Student: The target is bursicon-beta from Thoracicalcarea. Its site is mostly strands, with greasy, polar and charged side chains close together. How can a nanobody satisfy that mixture?

The target sequence: MARLRAAGLLLALLTVSGCRAARPQCETIPSTIHITKDEFSSSGQLERTCEGDIPVNKCEGTCSSQVQPSVISPSGFNKECSCCKETGLRVREITLTRCFNPDGQQVAGDQGRLTVKLREPSDCRCSRCEN

The starting nanobody: QVQLQESGGGLVQAGGSLRLSCAASGSTFSTSAFGWYRQAPGKEREFVATITSGGRTRYADSVKGRFTISRDNAKNTVYLQMNSLKPEDTAVYYCAVRLPSPYYGGLSVLYWGQGTQVTVSS

Here is the predicted structure of the unmutated complex.
Amino acid sequence: MARLRAAGLLLALLTVSGCRAARPQCETIPSTIHITKDEFSSSGQLERTCEGDIPVNKCEGTCSSQVQPSVISPSGFNKECSCCKETGLRVREITLTRCFNPDGQQVAGDQGRLTVKLREPSDCRCSRCEN
Amino acid sequence: QVQLQESGGGLVQAGGSLRLSCAASGSTFSTSAFGWYRQAPGKEREFVATITSGGRTRYADSVKGRFTISRDNAKNTVYLQMNSLKPEDTAVYYCAVRLPSPYYGGLSVLYWGQGTQVTVSS
């Protein structure tokens, strides 16, 4: 006697084995990058190097691609490729809080900080990989 | 661009020594600054040492006197000699190169390799 519960278990196993992997969609996500900036005198001598670990936006995720035969295309193939890319950029100020003289000693006070401008993605989506 | 391949990690007892190597491939080795960073489990990646293209070095306070960074421009290789190792030195060690970034104009960004595990047992 076949049971409906046994049929339900087979369907559940088939759906689990259907290769539904969770893949991150293209999105803007937080990241941290290590930024450095050298500052030089008017004579070109290094005066200090400043650095910091800065939270930034990045674009990350998967996008579709497809290659299929085509009698119309000169190459014989239609190729469609999308990349996770920024659709906008924003500028903000960041402060590098560790500055060092040329001998590698950390500098204190006002010379121990450096404010610079940073451009980062404001939004991301899949778009054509080629510009 | 630059590819970085770390090697020389492993298990070592406290008080022992290891020498890490970082092979860099690319056209800019002799003009680039390099460094070592490390990341212990559950902690943020931290600075260990840096060496300029001219050979000037800088060290984190926790490793001064015990670690030595050096470079061999003929072999495109950066080294970290680690002496008097402590259990607190246990981490993944990353070789890093400082490069300008077109996305962050006027700024440089560190790029690092895959890392090599160093484990110091007590």
């Amino acid at each position: 006697m076949a049971r409906l519960r046994a049929a339900g278990l087979l369907l559940a196993l088939l759906t689990v084995s259907g290769c539904r992997a969770a893949r991150p969609q293209c999105e803007t996500i937080p990241s941290t990058i290590h930024i450095t900036k050298d500052e030089f005198s008017s004579s070109g001598q290094l005066e200090r190097t400043c650095e910091g670990d800065i939270p930034v936006n990045k674009c990350e995720g998967t996008c579709s691609s497809q290659v299929q035969p085509s009698v119309i295309s000169p190459s014989g193939f239609n190729k469609e490729c999308s990349c996770c890319k920024e659709t906008g950029l924003r500028v903000r100020e960041i402060t590098l809080t560790r500055c060092f003289n040329p001998d590698g000693q950390q500098v204190a006070g006002d010379q121990g900080r450096l404010t610079v401008k940073l451009r980062e993605p404001s939004d991301c989506r899949c778009s054509r990989c080629e510009n | 661009q630059v590819q970085l391949q770390e090697s020389g990690g492993g298990l070592v007892q406290a008080g022992g020594s290891l020498r890490l190597s970082c092979a860099a491939s690319g056209s800019t080795f002799s003009t680039s600054a390099f460094g070592w960073y490390r990341q212990a489990p559950g902690k943020e990646r931290e600075f260990v040492a840096t060496i300029t293209s001219g050979g000037r070095t800088r060290y984190a306070d926790s490793v001064k006197g015990r670690f030595t960074i050096s470079r061999d421009n003929a072999k495109n290789t950066v080294y970290l000699q680690m002496n008097s190792l402590k259990p607190e030195d246990t981490a993944v060690y990353y070789c890093a190169v400082r490069l300008p970034s077109p996305y962050y104009g006027g700024l440089s960004v560190l790029y690092w390799g895959q890392g090599t595990q160093v484990t110091v047992s007590s």

Tutor: Every structure and binding effect here is computed, not measured. Numbering runs sequentially along each chain, without an antibody scheme. Each step modifies the template, the best design so far.

Student: Should I expect isoleucine in place of Arg58, in CDR2, to boost binding?

Tutor: No, expect a decline. Arginine forms a salt bridge with target Glu51 and rests against Phe100 and Gly104. Isoleucine cannot pair charges, which may explain why the variant finds no reliable placement.

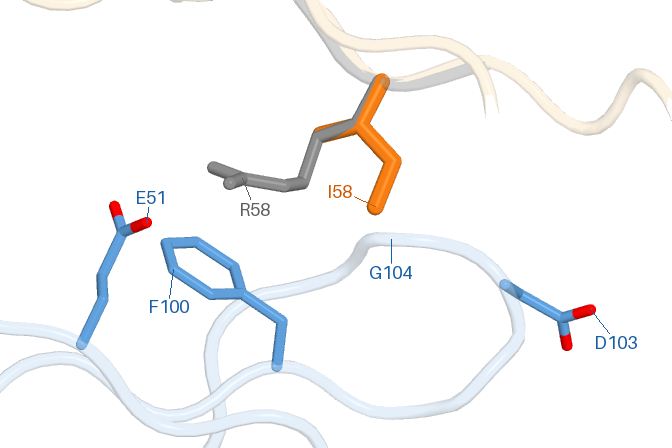
Isoleucine (orange) in place of Arg58 (gray), overlaid on the template pose near target Glu51 and Phe100 (blue). These views use one predicted model apiece and draw its polar contacts as dashes; a bond that most other predictions lack is treated as absent in the text.

Student: Does histidine in place of Arg58 make the binder stickier?

Tutor: No, it is predicted to be less sticky, and its pose is uncertain. Shorter and mostly neutral, histidine probably cannot replace that salt bridge.

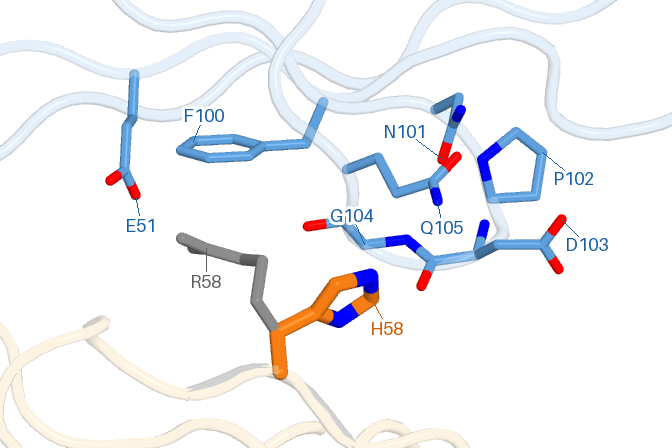
Histidine in place of Arg58, overlaid on the template pose near target Glu51 and Phe100.

Student: Does proline in place of Val109, in CDR3, do anything?

Tutor: Yes, it weakens predicted binding, leaving no dependable pose. Valine touches target Ile33, while its neighbours pair backbones with target His34 and Thr36. Proline may distort that strand-like stretch.

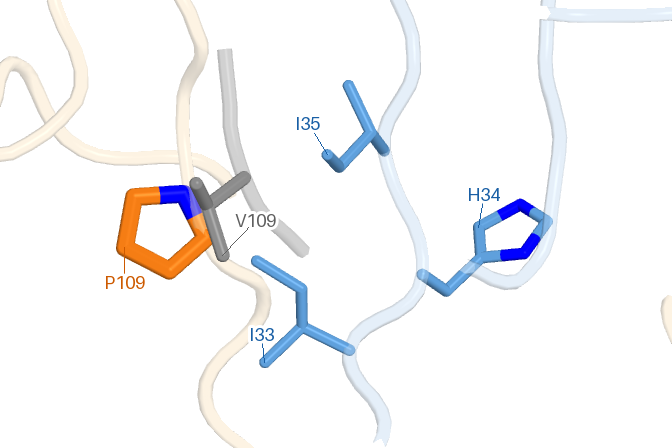
Proline in place of Val109, near target Ile33, His34 and Ile35.

Student: Is isoleucine in place of Tyr104, with threonine in place of Val109, an upgrade or a downgrade?

Tutor: A predicted downgrade, with uncertain docking. Both original CDR3 residues touch target Ile33, and tyrosine also reaches Leu118 and Arg119. Nonpolar coverage probably shrinks, but either substitution could be responsible.

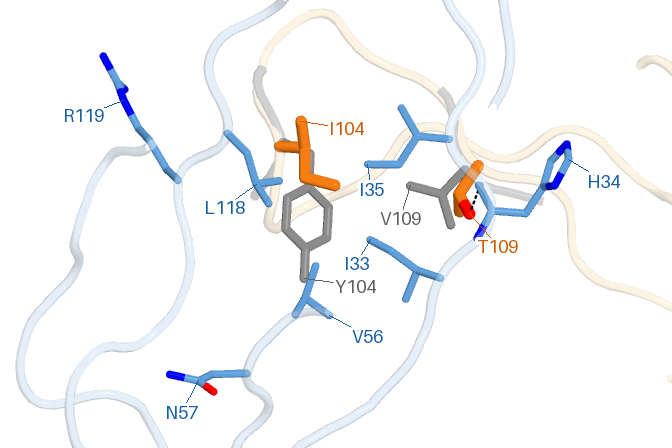
Isoleucine in place of Tyr104 and threonine in place of Val109, near target Ile33 and Leu118.

Student: How does threonine in place of Leu110 fare?

Tutor: Far better in the prediction, and it becomes the template. This CDR3 position keeps its backbone pairing and packing with target His34, and adds hydrogen bonds to that histidine's backbone and side chain. A small hydroxyl-bearing residue apparently suits this polar strand edge.

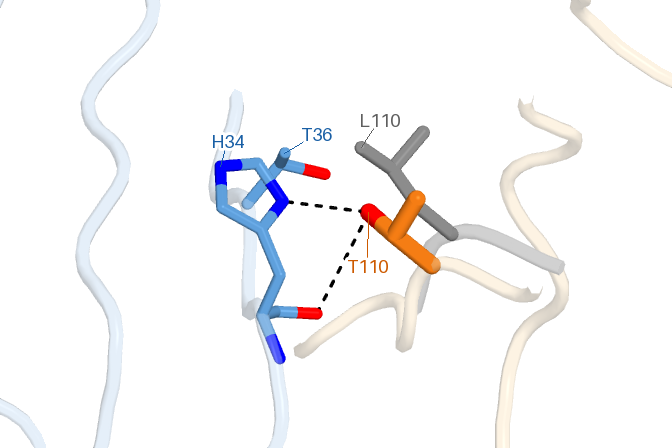
Threonine in place of Leu110, near target His34 and Thr36.

Student: Should I expect a boost from leucine in place of Arg58 plus glutamine in place of Leu107?

Tutor: No, expect little change, so the template stays. Arg58 by now touches only target Gly104, and leucine adds Pro102. In CDR3, glutamine keeps target Val116 but trades Ile35 and Lys37 for a hydrogen bond to Lys117's backbone. Binder Tyr103 also loses its contacts. Gains and losses may cancel.

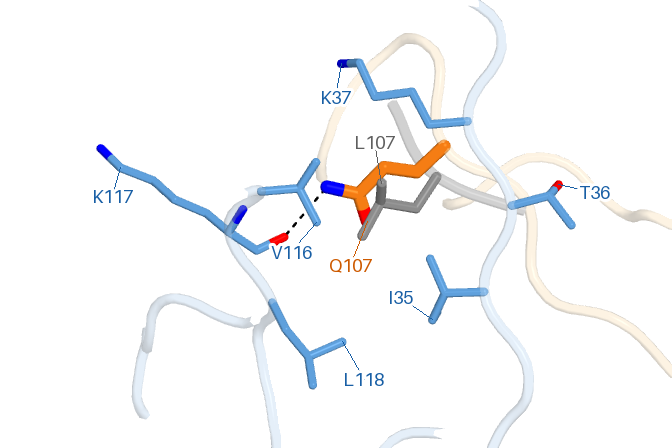
Glutamine in place of Leu107, near target Ile35, Val116 and Lys117.

Student: Does tryptophan in place of Tyr104 make it stickier?

Tutor: No, it is modelled as about equally sticky and is not kept. Tryptophan still covers target Ile33, Leu118 and Arg119 and adds a hydrogen bond to Arg119's backbone, perhaps offset by binder Tyr103 losing its contacts.

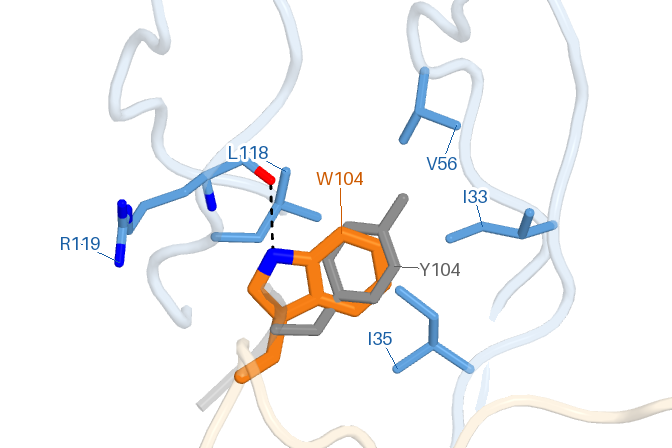
Tryptophan in place of Tyr104, near target Ile33, Leu118 and Arg119.

Student: Does glutamate in place of Tyr103 affect binding at all?

Tutor: Yes, it strengthens predicted binding and is carried forward. Tyrosine hydrogen-bonds to target Glu86 and touches Leu89, whereas glutamate only grazes Arg119, Glu120 and Pro121. The benefit may come from CDR3 resettling: binder Tyr104 gains target Val56, Glu120 and a hydrogen bond to Asn57's backbone, although it leaves Arg119 and the loop releases target Lys37.

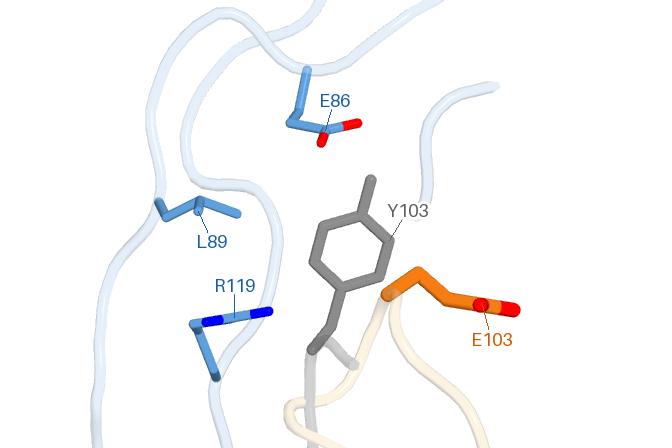
Glutamate in place of Tyr103, with target Glu86, Leu89 and Arg119.

Student: Upgrade or downgrade: alanine in place of Pro102 with arginine in place of Tyr104?

Tutor: A large predicted downgrade. Binder Pro102's backbone bond to target Arg119 disappears, as does tyrosine's whole network, and neither replacement makes lasting contact. Binder Leu107 also slips off target Leu118, and binder Val109 off target Ile33. Arginine plausibly suits this greasy patch poorly, though losing proline's stiffness could matter too.

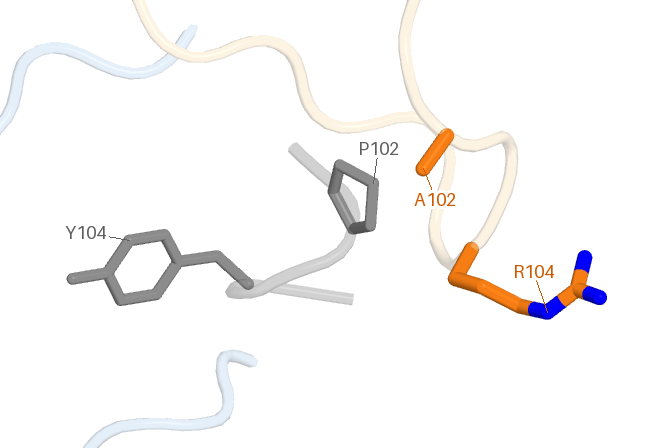
Alanine in place of Pro102 and arginine in place of Tyr104, with the template overlaid on the new pose.

Student: How does isoleucine in place of Arg58 fare alongside asparagine in place of Tyr59?

Tutor: Better, by prediction, and the pair joins the template. Where arginine touches only target Gly104, isoleucine nestles among Leu46, Arg48, Thr49 and Pro102. Binder Phe47 and Thr50 gain target Thr49, with Phe47 also reaching Phe100. Position 59 stays peripheral.

Isoleucine alone lowers predicted binding in the starting design, but here there is no salt bridge to lose. That context, the asparagine, or both could explain the reversal.

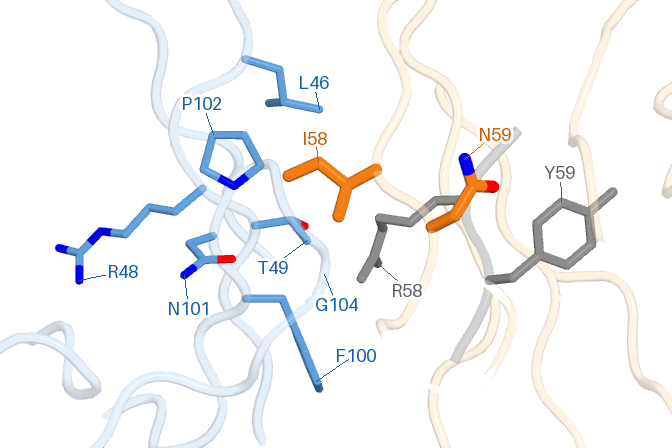
Isoleucine in place of Arg58 and asparagine in place of Tyr59, near target Leu46, Thr49 and Pro102.

Student: Should histidine in place of Thr57 boost binding?

Tutor: No, expect no real change, and the template stands. Either CDR2 side chain merely brushes target Leu46.

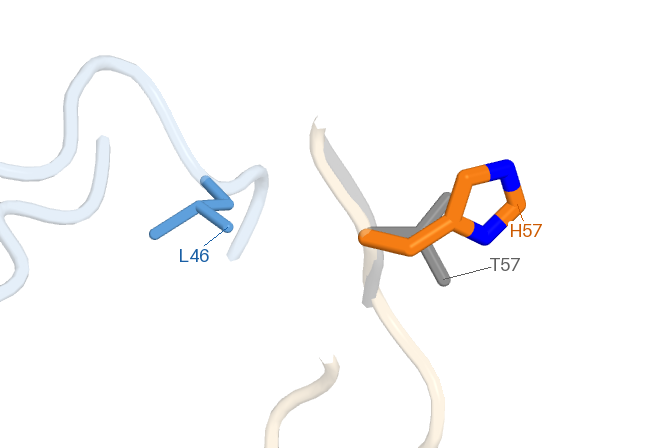
Histidine in place of Thr57, near target Leu46.

Student: Is the binder stickier with leucine in place of Arg98 and glutamine in place of Gly105?

Tutor: No, far less sticky in the prediction, with no trustworthy pose. In CDR3, Arg98 forms a salt bridge with target Asp38, hydrogen-bonds to Thr49 and lies against Thr36, while binder Gly105 only skims target Arg119. Leucine cannot make those polar bonds, but replacing glycine might also strain the loop.

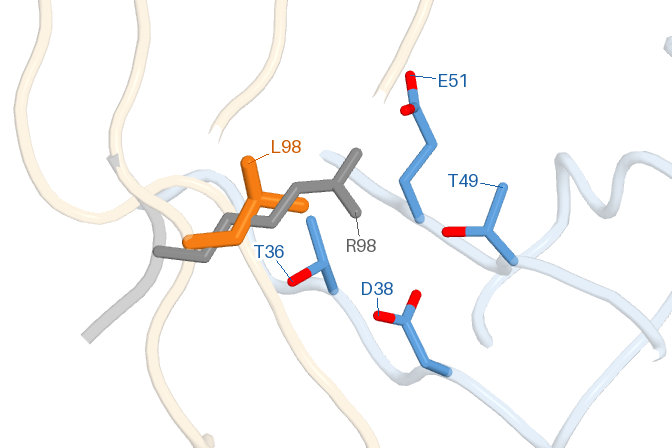
Leucine in place of Arg98, overlaid on the template pose near target Thr36, Asp38 and Thr49.

Student: Does phenylalanine in place of Thr110 do anything?

Tutor: Yes, it greatly weakens predicted binding and leaves the placement uncertain. The ring lacks threonine's hydroxyl for bonding to target His34 and may crowd the paired backbones.

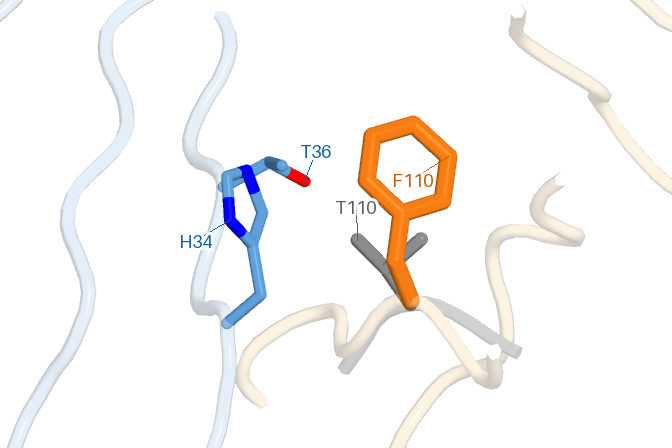
Phenylalanine in place of Thr110, near target His34 and Thr36.

Student: Is proline in place of Leu107 an upgrade or a downgrade?

Tutor: A steep predicted downgrade, without a convincing pose. Leucine sits against target Ile35, Val116 and Leu118. Proline probably cannot span that hydrophobic patch and may kink the loop.

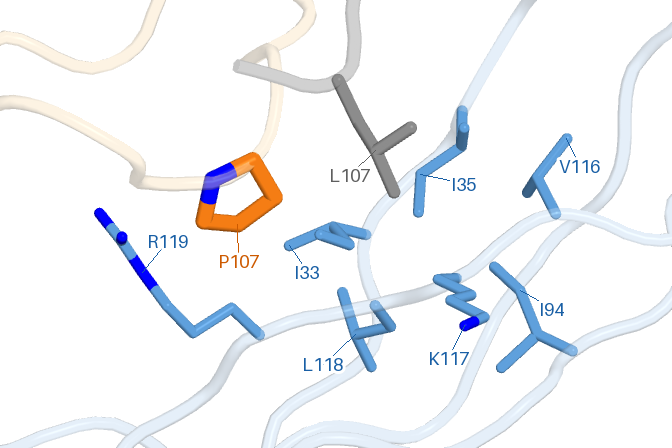
Proline in place of Leu107, overlaid on the template pose near target Ile35, Val116 and Leu118.

Student: How does lysine in place of Arg56, in CDR2, compare?

Tutor: It is predicted to fare about equally, so arginine stays. Lysine keeps contact with target Leu46 but drops a hydrogen bond to Gly44's backbone, suggesting that bond contributes little.

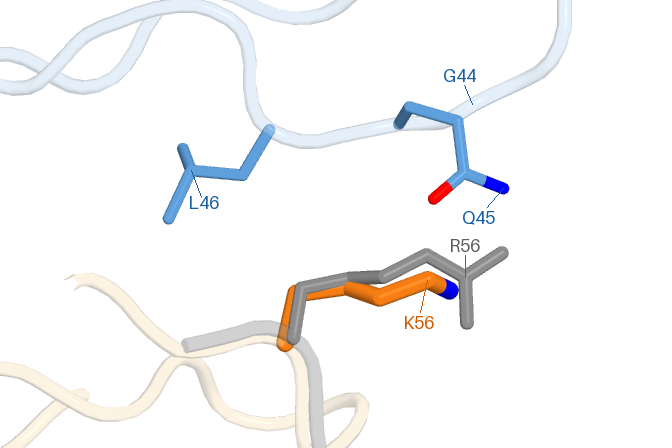
Lysine in place of Arg56, near target Gly44 and Leu46.

Student: Should I expect a boost from lysine in place of Ile58?

Tutor: No, expect a large decline. Lysine gives up isoleucine's packing and scarcely reaches target Pro102. In the framework, Tyr37 loses packing against target Glu51, and Phe47 against target Thr49 and Phe100. This arrangement seems to favor a compact nonpolar side chain.

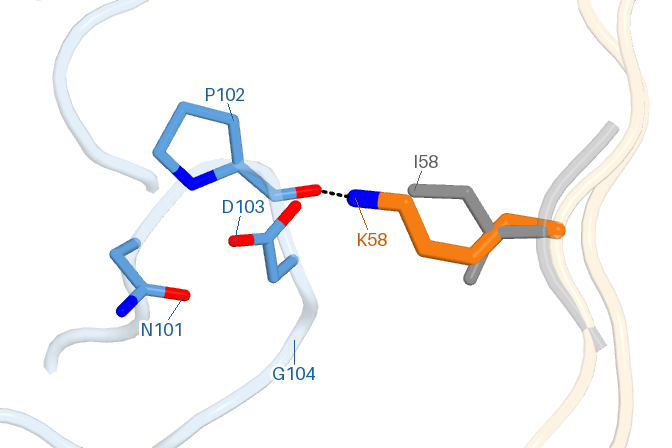
Lysine in place of Ile58, with the template overlaid on the new pose near target Pro102 and Asp103.

Student: Do serine in place of Thr50 and isoleucine in place of Thr57 make it stickier?

Tutor: No, predicted stickiness is about equal, and neither is kept. These CDR2 positions ease away from target Thr49 and Leu46 respectively, while binder Arg56 gains a possibly compensating hydrogen bond to target Gln45.

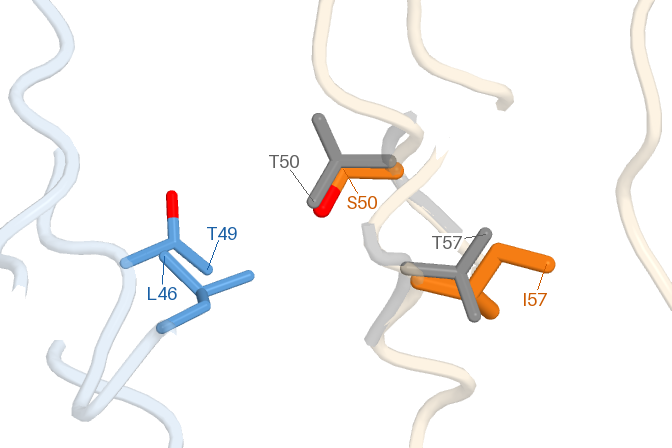
Serine in place of Thr50 and isoleucine in place of Thr57, near target Leu46 and Thr49.

Student: Which design is best overall?

Tutor: The template carrying Ile58, Asn59, Glu103 and Thr110. It is predicted to bind far better than the start, with a confidently modelled interface.

Its sequence: QVQLQESGGGLVQAGGSLRLSCAASGSTFSTSAFGWYRQAPGKEREFVATITSGGRTINADSVKGRFTISRDNAKNTVYLQMNSLKPEDTAVYYCAVRLPSPEYGGLSVTYWGQGTQVTVSS

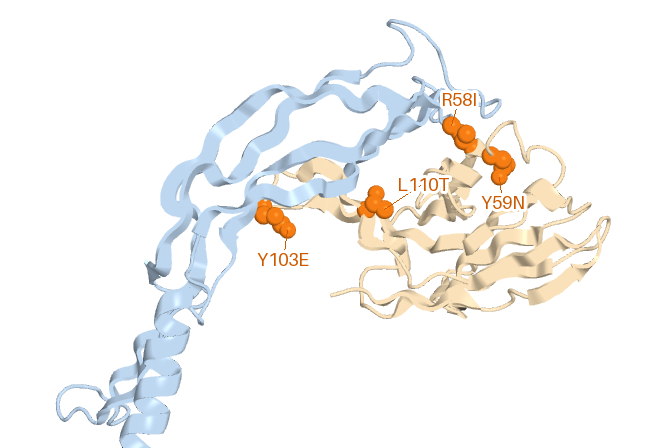
The final complex, with the target pale blue, the binder pale orange and substituted side chains as orange spheres.

Student: So what does this target want from a binder?

Tutor: The predictions favor a CDR3 whose Ser108 and Thr110 pair backbones with target Thr36 and His34, with a small hydroxyl side chain at 110. They favor an aromatic at 104 and aliphatic residues at 107 and 109 over the target's patch around Ile33 and Leu118, though glutamine at 107 is tolerated in one pairing. Binder Arg98 complements target Asp38, and glutamate beats tyrosine at 103, probably indirectly. With that CDR3, they favor nonpolar Ile58 alongside Asn59, supported by framework Tyr37 and Phe47.

Binder positions 50, 56 and 57 tolerate the substitutions tried. The predictions argue against proline at 107 or 109, bulk at 110 and lysine at 58, and, less certainly because those substitutions come in pairs, against removing Arg98 or the ring at 104.